# Nanobody design against an Hpt protein from Desulfuromonadales

Target Hpt protein sequence: MQHDDPEVSTQPGAIDWSVLDSMKMFQQPGKPDLRKQLMSLYLSSSPELMQGIRNSVATLDGQALMHAAHALKSSSMSLGATTLSEQCSSLEQLGRAKTLDNAPALLDRAETEFAAVCSAFRQALDVDVP

Starting nanobody, numbered sequentially along the chain: QVQLQESGGGLVQAGGSLRLSCAASGRTSGIAAEGWFRQAPGKEREFVAAIYGPDDFTYDADSVKGRFAISRDNAKNTVYLQMNSLKPEDTAVYYCAALKVHGVRGTTEVLSYWGQGTQVTVSS

The predicted pose of the binder on its target:
């Protein structure tokens, strides 16, 4: 969970939590917290997607980059990781256009953001354990 | 905007099966979750089943567990509800719903979209 921002801040944290909060319309009373289940699924499945992006950039495979970036973009947007989703959208566009000169730099930024997203989800899942 | 159109409802005998379809059209990118709800006469609308994300994670209400299955065909932008071992208490109007995530300059909006409903009647 991001620390409180100043009243005038316009910079969101790694996660827009309102997205996960909106999933409450699907939450059945007495069932495990759906939001925590979705975060756990992301943590278990998204590293493979990021690895696909890394491999695609390393092999200069634009089509593979486009597909792998699209998948991580979708998973990230669905859980409110908006910044990472935008970075994945940019990587997807580089792959589609086969203009990979800027891909390594953008990948470095996406790696940093991915780590922040995963850290935020792990912290939220462990909120009861200091 | 997204338009949702249900189909496949009807009259069926207890123990029978139906498959409902929910076709999505319009600006369907950004849909994070899709699901089915139902409302029987004189009752509040209740959750039935949902499907999330590109991994097709599913979540079912206890009242339909083991009898209903939600699935998705992304090529057709269509979500299905396979209903087996139907009981008279499953009689209801079934509604498709979708949650779409929309990002605007550092803010995120989540909008819900609903179909018109399709009637399922299970006779004893």
């Amino acid at each position: 969970m991001q620390h409180d921002d100043p009243e005038v801040s316009t910079q969101p944290g790694a996660i827009d939590w309102s997205v996960l909060d909106s999933m409450k319309m699907f939450q059945q009373p007495g069932k495990p917290d759906l939001r925590k289940q979705l975060m756990s699924l992301y943590l278990s499945s998204s590293p493979e997607l990021m690895q696909g992006i890394r491999n695609s950039v390393a092999t200069l495979d634009g089509q593979a980059l486009m597909h792998a970036a699209h998948a991580l973009k979708s998973s990230s947007m669905s859980l409110g990781a908006t910044t990472l989703s935008e970075q994945c959208s940019s990587l997807e566009q580089l792959g589609r256009a086969k203009t990979l000169d800027n891909a390594p730099a953008l990948l470095d930024r996406a790696e940093t953001e991915f780590a922040a997203v995963c850290s935020a989800f792990r912290q939220a899942l462990d909120v009861d354990v200091p | 905007q997204v338009q949702l159109q249900e189909s496949g409802g009807g009259l069926v005998q207890a123990g029978g099966s139906l498959r409902l379809s929910c076709a999505a059209s319009g600006r369907t990118s950004g849909i994070a979750a899709e699901g089915w709800f139902r409302q029987a006469p004189g009752k509040e609308r209740e959750f039935v089943a949902a499907i999330y994300g590109p991994d097709d994670f599913t979540y079912d209400a206890d009242s339909v567990k083991g009898r209903f299955a939600i699935s998705r065909d992304n090529a057709k932008n269509t979500v299905y509800l396979q209903m087996n071992s139907l009981k008279p208490e499953d009689t209801a109007v079934y509604y498709c719903a979708a949650l779409k995530v929309h990002g605007v300059r550092g803010t995120t909006e989540v909008l819900s979209y609903w179909g018109q409903g399709t009637q399922v009647t299970v006779s004893s």

All structures and binding outcomes here are computed predictions, not measurements.

## Around target Met25 and Phe26

Round 1 changes the binder with Glu34Tyr in CDR1 and Ser112Leu in CDR3. Predicted affinity is similar to that of the starting design, which remains the current lead. Leu112 packs against target Met25, which serine only grazes, while Tyr34 makes no consistent contact in place of glutamate's faint one with target Phe26. Binder Tyr59 also gains a hydrogen bond to the backbone of target Pro32, but these additions bring no net benefit.

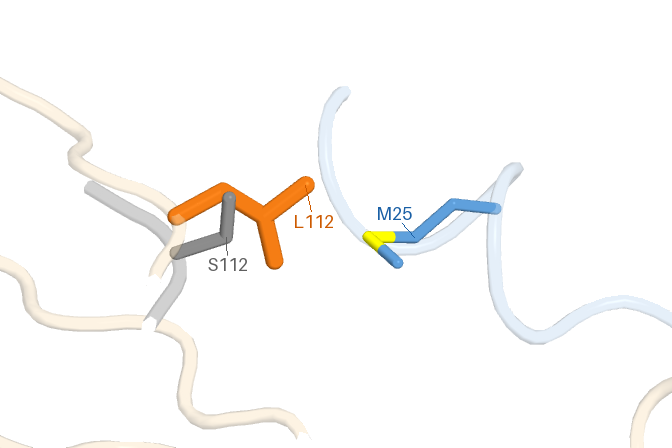
Ser112Leu beside target Met25, with the old side chain gray, the new one orange and target residues blue. The close-ups each come from a single predicted structure, whose polar contacts are dashed; a bond that most other predictions lack is treated as absent in the text.

Round 2 makes Phe57Glu and Tyr59Trp in CDR2. Recognition is predicted to deteriorate, and both changes are dropped. In the lead, Phe57 rests on target Leu38 and Leu41, and Tyr59 on target Gln28, Lys31 and Leu34. The variant cannot be placed reliably. A charge facing two leucines may be costly, though the bulkier tryptophan could also contribute.

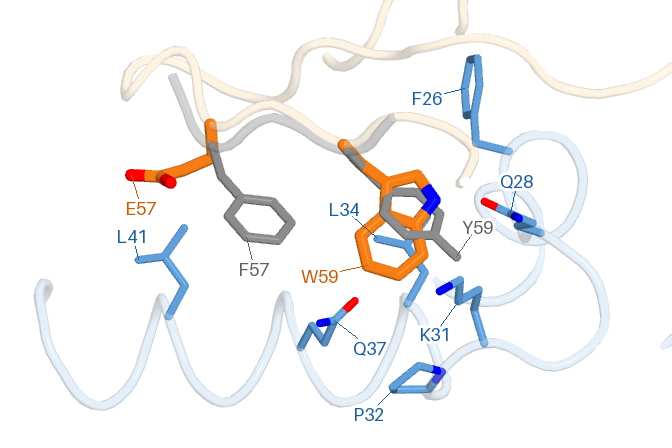
Phe57Glu and Tyr59Trp with target Gln28, Lys31, Leu34 and Leu41.

Round 3 tries Ala32Asn and Gly35Phe in CDR1. The predicted effect is strongly unfavorable, so the lead stands. Ala32 sits against target Ser78, and Gly35 just reaches target Phe26. Enlarging these small residues may crowd the interface, but the variant has no dependable pose to confirm this.

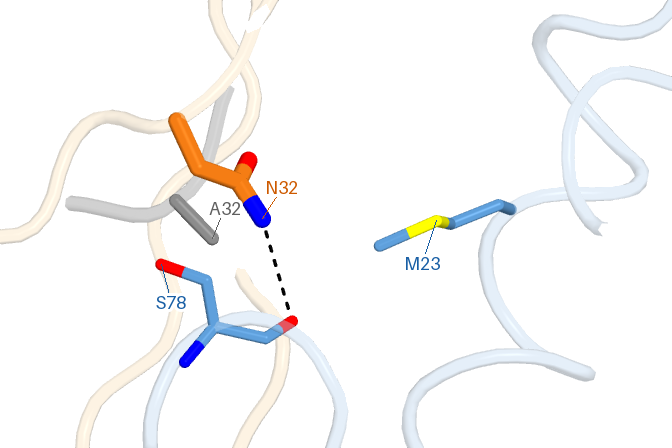
Ala32Asn near target Met23 and Ser78.

Round 4 introduces Tyr52Glu and Tyr59Glu in CDR2. Computationally, this binder performs comparably to the current lead, and it is not kept. Tyr52 covers target Met23, Phe26, Leu34 and Leu38, whereas Glu52 retains only Leu34. Glu59 trades tyrosine's packing for a hydrogen bond to target Gln28. Binder Phe57 picks up target Leu34 and the backbone of binder Asp60 bonds to Gln28, perhaps compensating, although binder Lys65 nears the like-charged target Lys31.

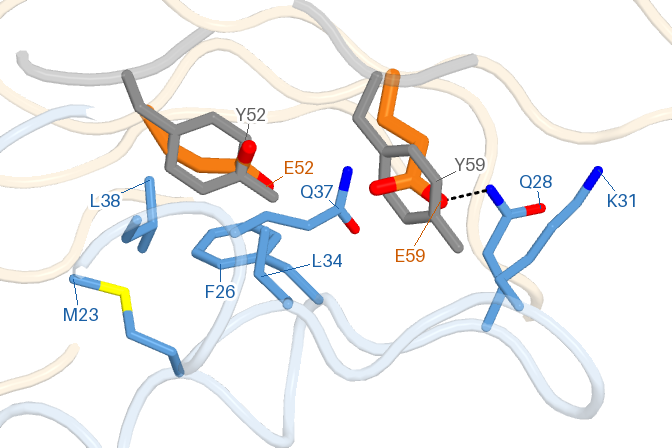
Tyr52Glu and Tyr59Glu with target Met23, Phe26, Gln28, Leu34 and Leu38.

Round 5 pairs Tyr52Asp in CDR2 with Leu99Arg in CDR3. The predicted verdict is impaired binding, and neither stays. Leu99 normally lies against target Met23, Met25 and Phe26, sharing that greasy patch with Tyr52. No trustworthy pose emerges. Since the previous round tolerates an acid at 52, the arginine or the combination of two charges is a plausible cause.

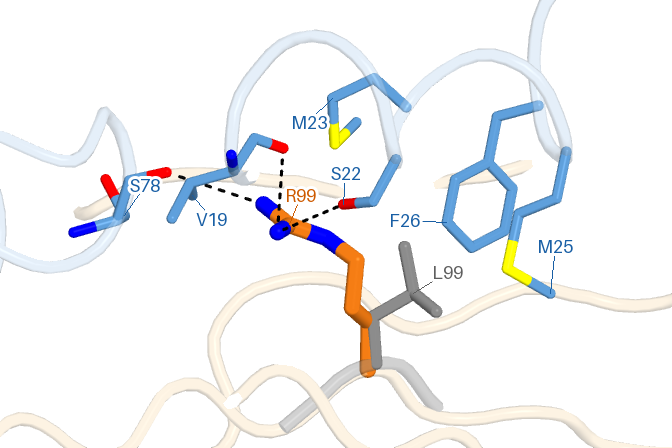
Leu99Arg with target Met23, Met25 and Phe26.

Round 6 makes Gly30Pro in CDR1 and Leu99Asn in CDR3. The target is expected to be bound about as well as by the current lead, which is retained. Asn99 replaces leucine's hydrophobic packing with hydrogen bonds to the backbone and side chain of target Ser22. Pro30 settles against target Met77, which glycine only brushes, while binder Ala32 loses target Ser78. A neutral polar residue thus seems acceptable at 99, at least alongside the proline.

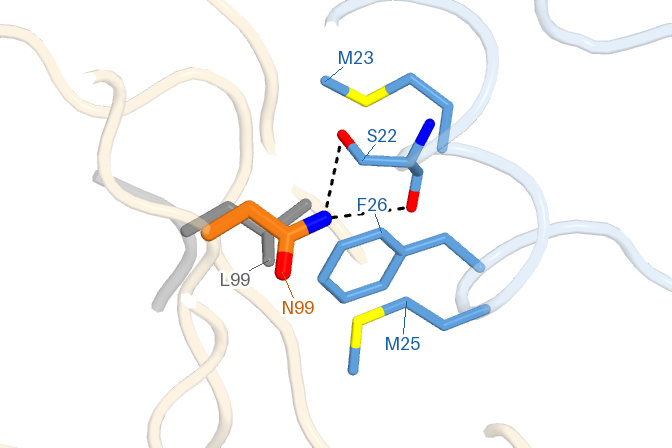
Leu99Asn with target Ser22, Met23, Met25 and Phe26.

## CDR3 beside target Asp16 and Thr82

Round 7 combines Gly30Met in CDR1 with Thr108Val in CDR3. Predicted affinity is much lower, and the pair is discarded. Thr108 packs against target Asp16 and hydrogen-bonds to it through both backbone and side chain. Valine has a similar shape but no hydroxyl, which may matter here. With the variant's placement uncertain, the long methionine near target Met77 is also a suspect.

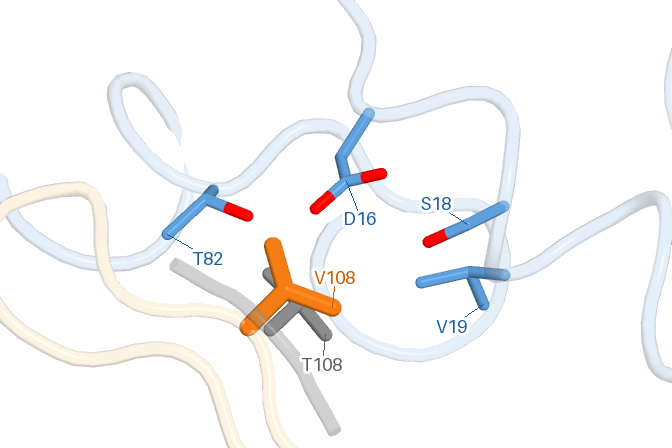
Thr108Val, overlaid on the earlier design's pose, with target Asp16 and Thr82.

Round 8 makes Thr108Ser and Leu111Asn in CDR3. Recognition is predicted to improve, and this variant becomes the current lead. Ser108 keeps the packing and backbone bond with target Asp16, but its hydroxyl now bonds to target Thr82. Neither residue at 111 holds a lasting contact, and binder Lys65 again approaches target Lys31. The redirected hydrogen bond may help, though the two changes cannot be separated.

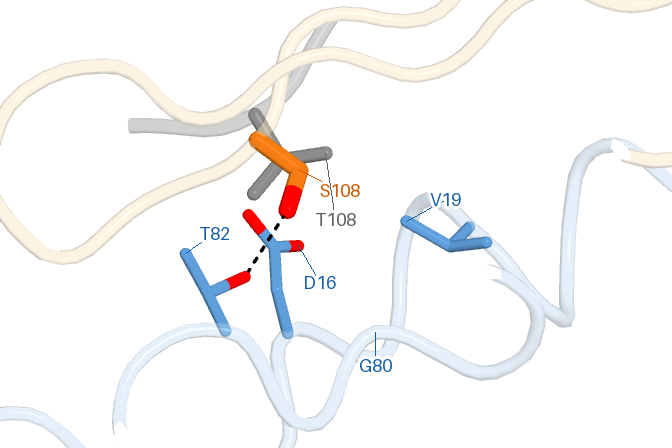
Thr108Ser with target Asp16 and Thr82.

Round 9 tests Ser108Gly alone. The predicted effect is unfavorable, so serine stays. Glycine loses the hydrogen bonds to target Asp16 and Thr82 and only skims target Asp16 and Ser18. In this design, the serine side chain appears to help hold the loop against the target.

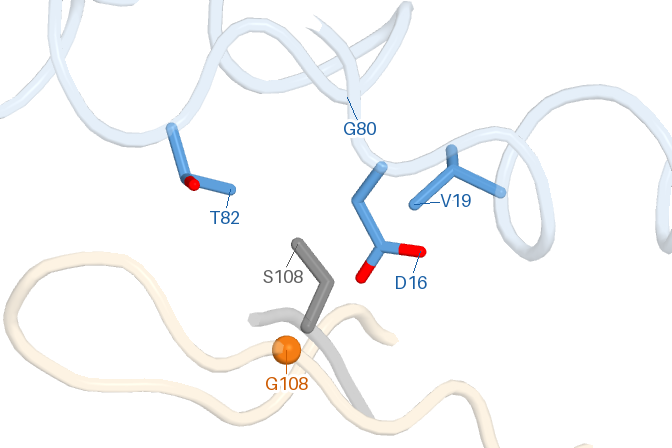
Ser108Gly with target Asp16 and Thr82.

Round 10 makes the single CDR3 change Gly103Ile. Computationally, it compares favorably with the current lead and replaces it. Glycine scarcely reaches target Thr82, whereas isoleucine packs against target Met77, Thr82 and Glu86. Its branched hydrophobic side chain probably covers helical surface that was left unused. Binder Lys65 also no longer lies close to target Lys31.

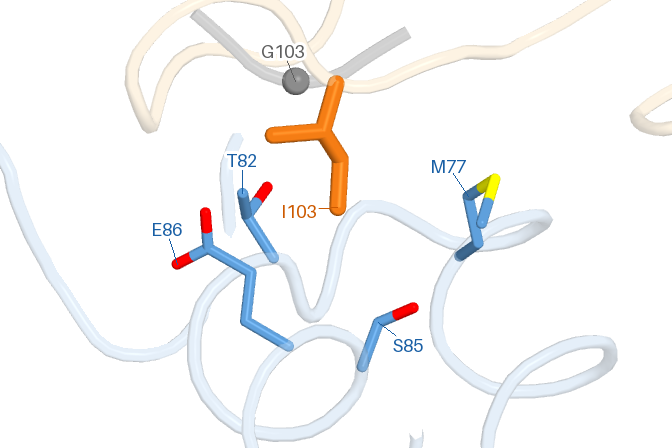
Gly103Ile with target Met77, Thr82 and Glu86.

## The CDR2 flank and neighboring loops

Round 11 introduces Gly35Tyr in CDR1 and Tyr59Gln in CDR2. The predicted verdict is severe impairment, and both are rejected. Tyr35 packs against target Phe26, but binder Ala33, Phe47 and Ala50 all lose that ring. Gln59 gives up tyrosine's packing on target Gln28 and Lys31 and its bond to the Gln28 backbone, only grazing target Leu34 and Gln37. Together with round 3, this suggests that an aromatic at 35 takes up room Phe26 needs, though neither round isolates it.

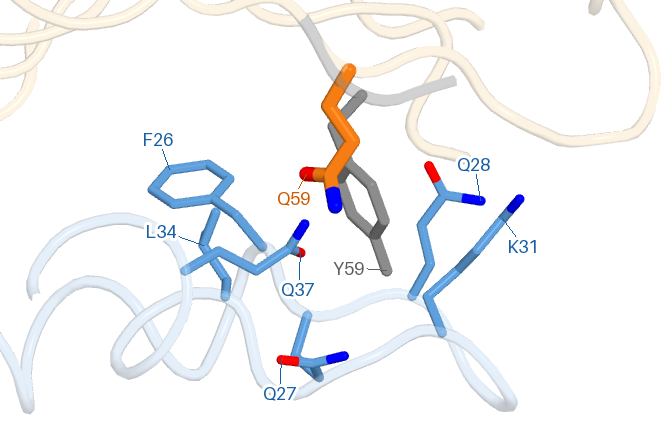
Tyr59Gln with target Gln28, Lys31, Leu34 and Gln37.

Round 12 pairs Asp55Glu in CDR2 with Ser108Gly in CDR3. Binding is expected to match the current lead's, and the variant is set aside. Aspartate only brushes target Leu41 and Ser45, while the longer glutamate packs on both and hydrogen-bonds to Ser45. Gly108 loses serine's bond to target Thr82 and its packing on target Asp16, but bonds to Asp16 through its backbone. The backbone of binder Gly106 takes over Thr82, and Leu99 loses target Ser22. The new bonds may offset the cost of glycine seen in round 9.

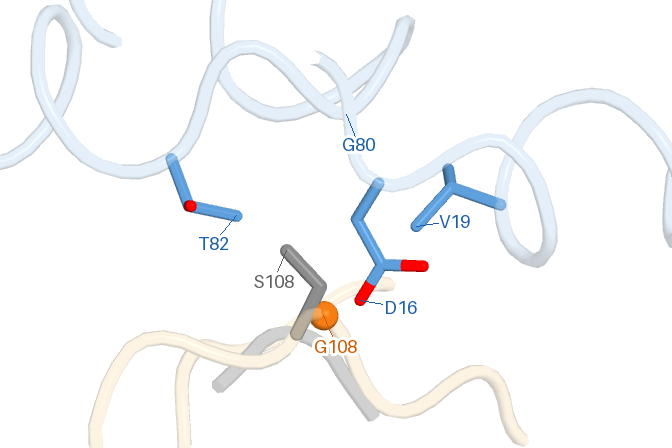
Ser108Gly with target Asp16, Val19 and Thr82.

Round 13 tries Asp55Ile in CDR2 and Leu99Ala in CDR3. Predicted affinity is lower, so the lead is unchanged. Ile55 packs against target Leu41, and binder Ser112 gains target Met25. However, of leucine's contacts with target Ser22, Met23, Met25 and Phe26, Ala99 keeps only Met23. Unlike asparagine, alanine offers no side-chain hydrogen bonds in exchange, which may explain the decline.

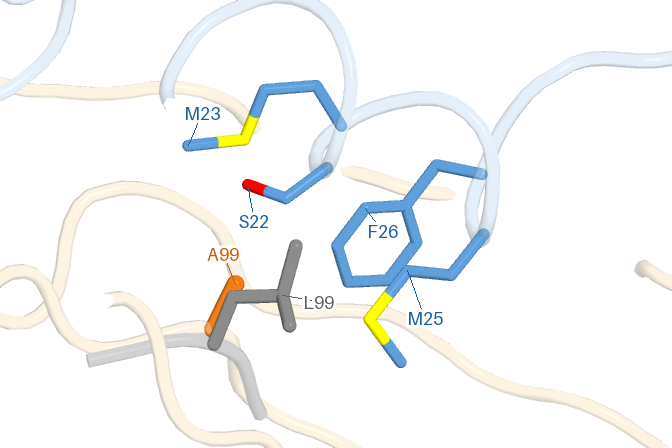
Leu99Ala with target Ser22, Met23, Met25 and Phe26.

## The loops against the target's helices

Round 14 makes Ala33Ile in CDR1 and Val110Ile in CDR3. Recognition is predicted to improve greatly, making this the current lead. Ile33 keeps alanine's contact with target Phe26, and Ile110 moves from valine's partners, target Val19 and Ser22, to Ser18 and Val19. Binder Tyr52 leaves target Met23 for Ser78 and Leu79, and Tyr59 bonds to the Phe26 backbone. Framework Phe37 and Phe47 lose target Met25 and Phe26, respectively. The slightly larger side chains may seat the binder more snugly, but their shares are unknown.

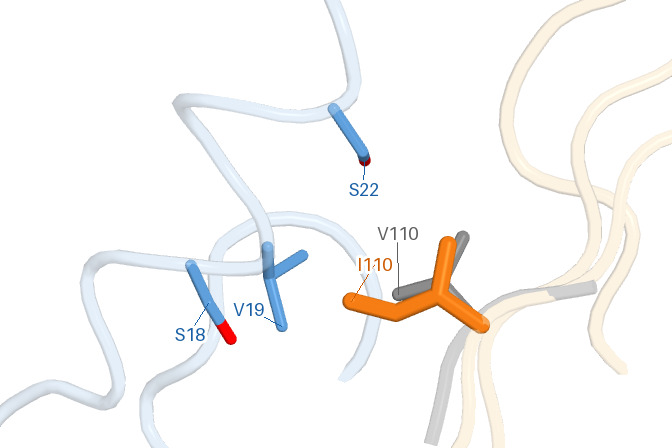
Val110Ile with target Ser18, Val19 and Ser22.

Round 15 introduces Pro54Glu in CDR2 and Val101Phe in CDR3. The predicted effect is unfavorable, and neither is kept. Glu54 swaps proline's packing on target Ser75 for hydrogen bonds to target His70 and Ser74. Phe101 keeps valine's contact with target Val19 but exchanges Met77 for Met23 and Ser78. Binder Ala32, Tyr52 and Ser112 lose contacts, while Ile33, Phe37 and Phe47 gain others. The large ring may displace its neighbors, or removing proline may loosen CDR2.

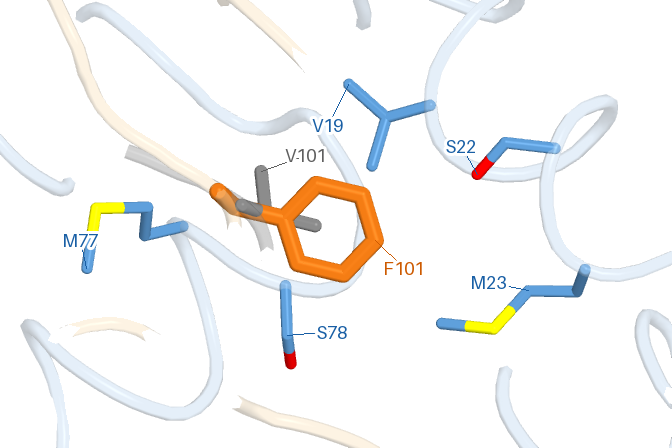
Val101Phe with target Val19, Met23, Met77 and Ser78.

Round 16 makes Gly53Leu and Phe57Tyr in CDR2. Computationally, this binder compares favorably with the current lead and is adopted. Tyr57 rests on target Leu41 just as phenylalanine does, position 53 makes no persistent contact either way, and binder Ile110 loses target Ser18. The contacts do not explain the gain.

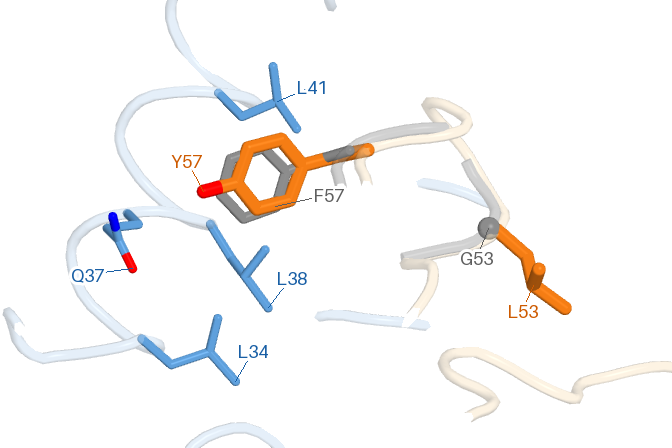
Gly53Leu and Phe57Tyr near target Leu34, Leu38 and Leu41.

## The complex as a whole

The round 16 design is the best overall, with a confidently modelled interface and far better predicted binding than the start. It carries Ala33Ile, Gly53Leu, Phe57Tyr, Gly103Ile, Thr108Ser, Val110Ile and Leu111Asn.

Final sequence: QVQLQESGGGLVQAGGSLRLSCAASGRTSGIAIEGWFRQAPGKEREFVAAIYLPDDYTYDADSVKGRFAISRDNAKNTVYLQMNSLKPEDTAVYYCAALKVHIVRGTSEINSYWGQGTQVTVSS

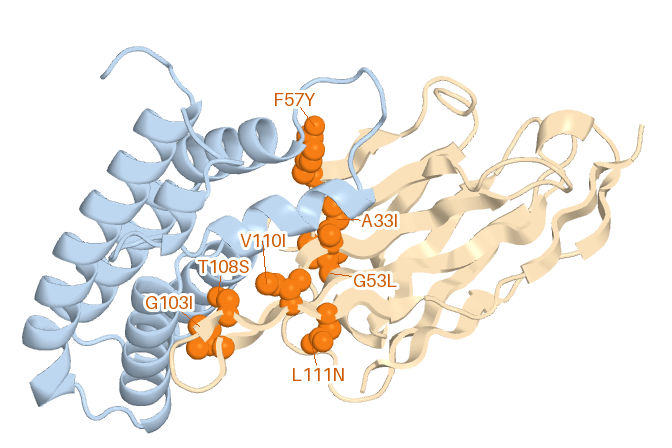
The final complex, with the target pale blue, the binder pale orange and side chains that differ from the start as orange spheres.

## What this target wants

The predictions favor a largely hydrophobic binding surface. Binder Ile33, Phe37 and Ala50 surround target Phe26, and Trp114 meets target Met25. In CDR2, Tyr52 covers target Leu38, Ser78 and Leu79, Tyr57 meets Leu41, and Tyr59 lies along Gln28 and Leu34, although glutamates at 52 and 59 are tolerated together. CDR3 does well with medium aliphatic side chains: Leu99 against target Ser22 and Met23, Val101 and Ile110 against Val19, and Ile103 across Met77, Thr82 and Glu86. Ile103 is the only gain traced to a single change.

Polar contacts complete the favored interface: a small hydroxyl at binder 108 for target Thr82, an acid at 55 for target Ser45, and Asp62 for a salt bridge with target Lys31.

The predictions argue most strongly against aromatics at binder 35, and also against removing the hydroxyl at 108 without compensating bonds. Glutamate at 54 or 57, alanine or arginine at 99 and phenylalanine at 101 also warrant caution, though each is tested only alongside another change.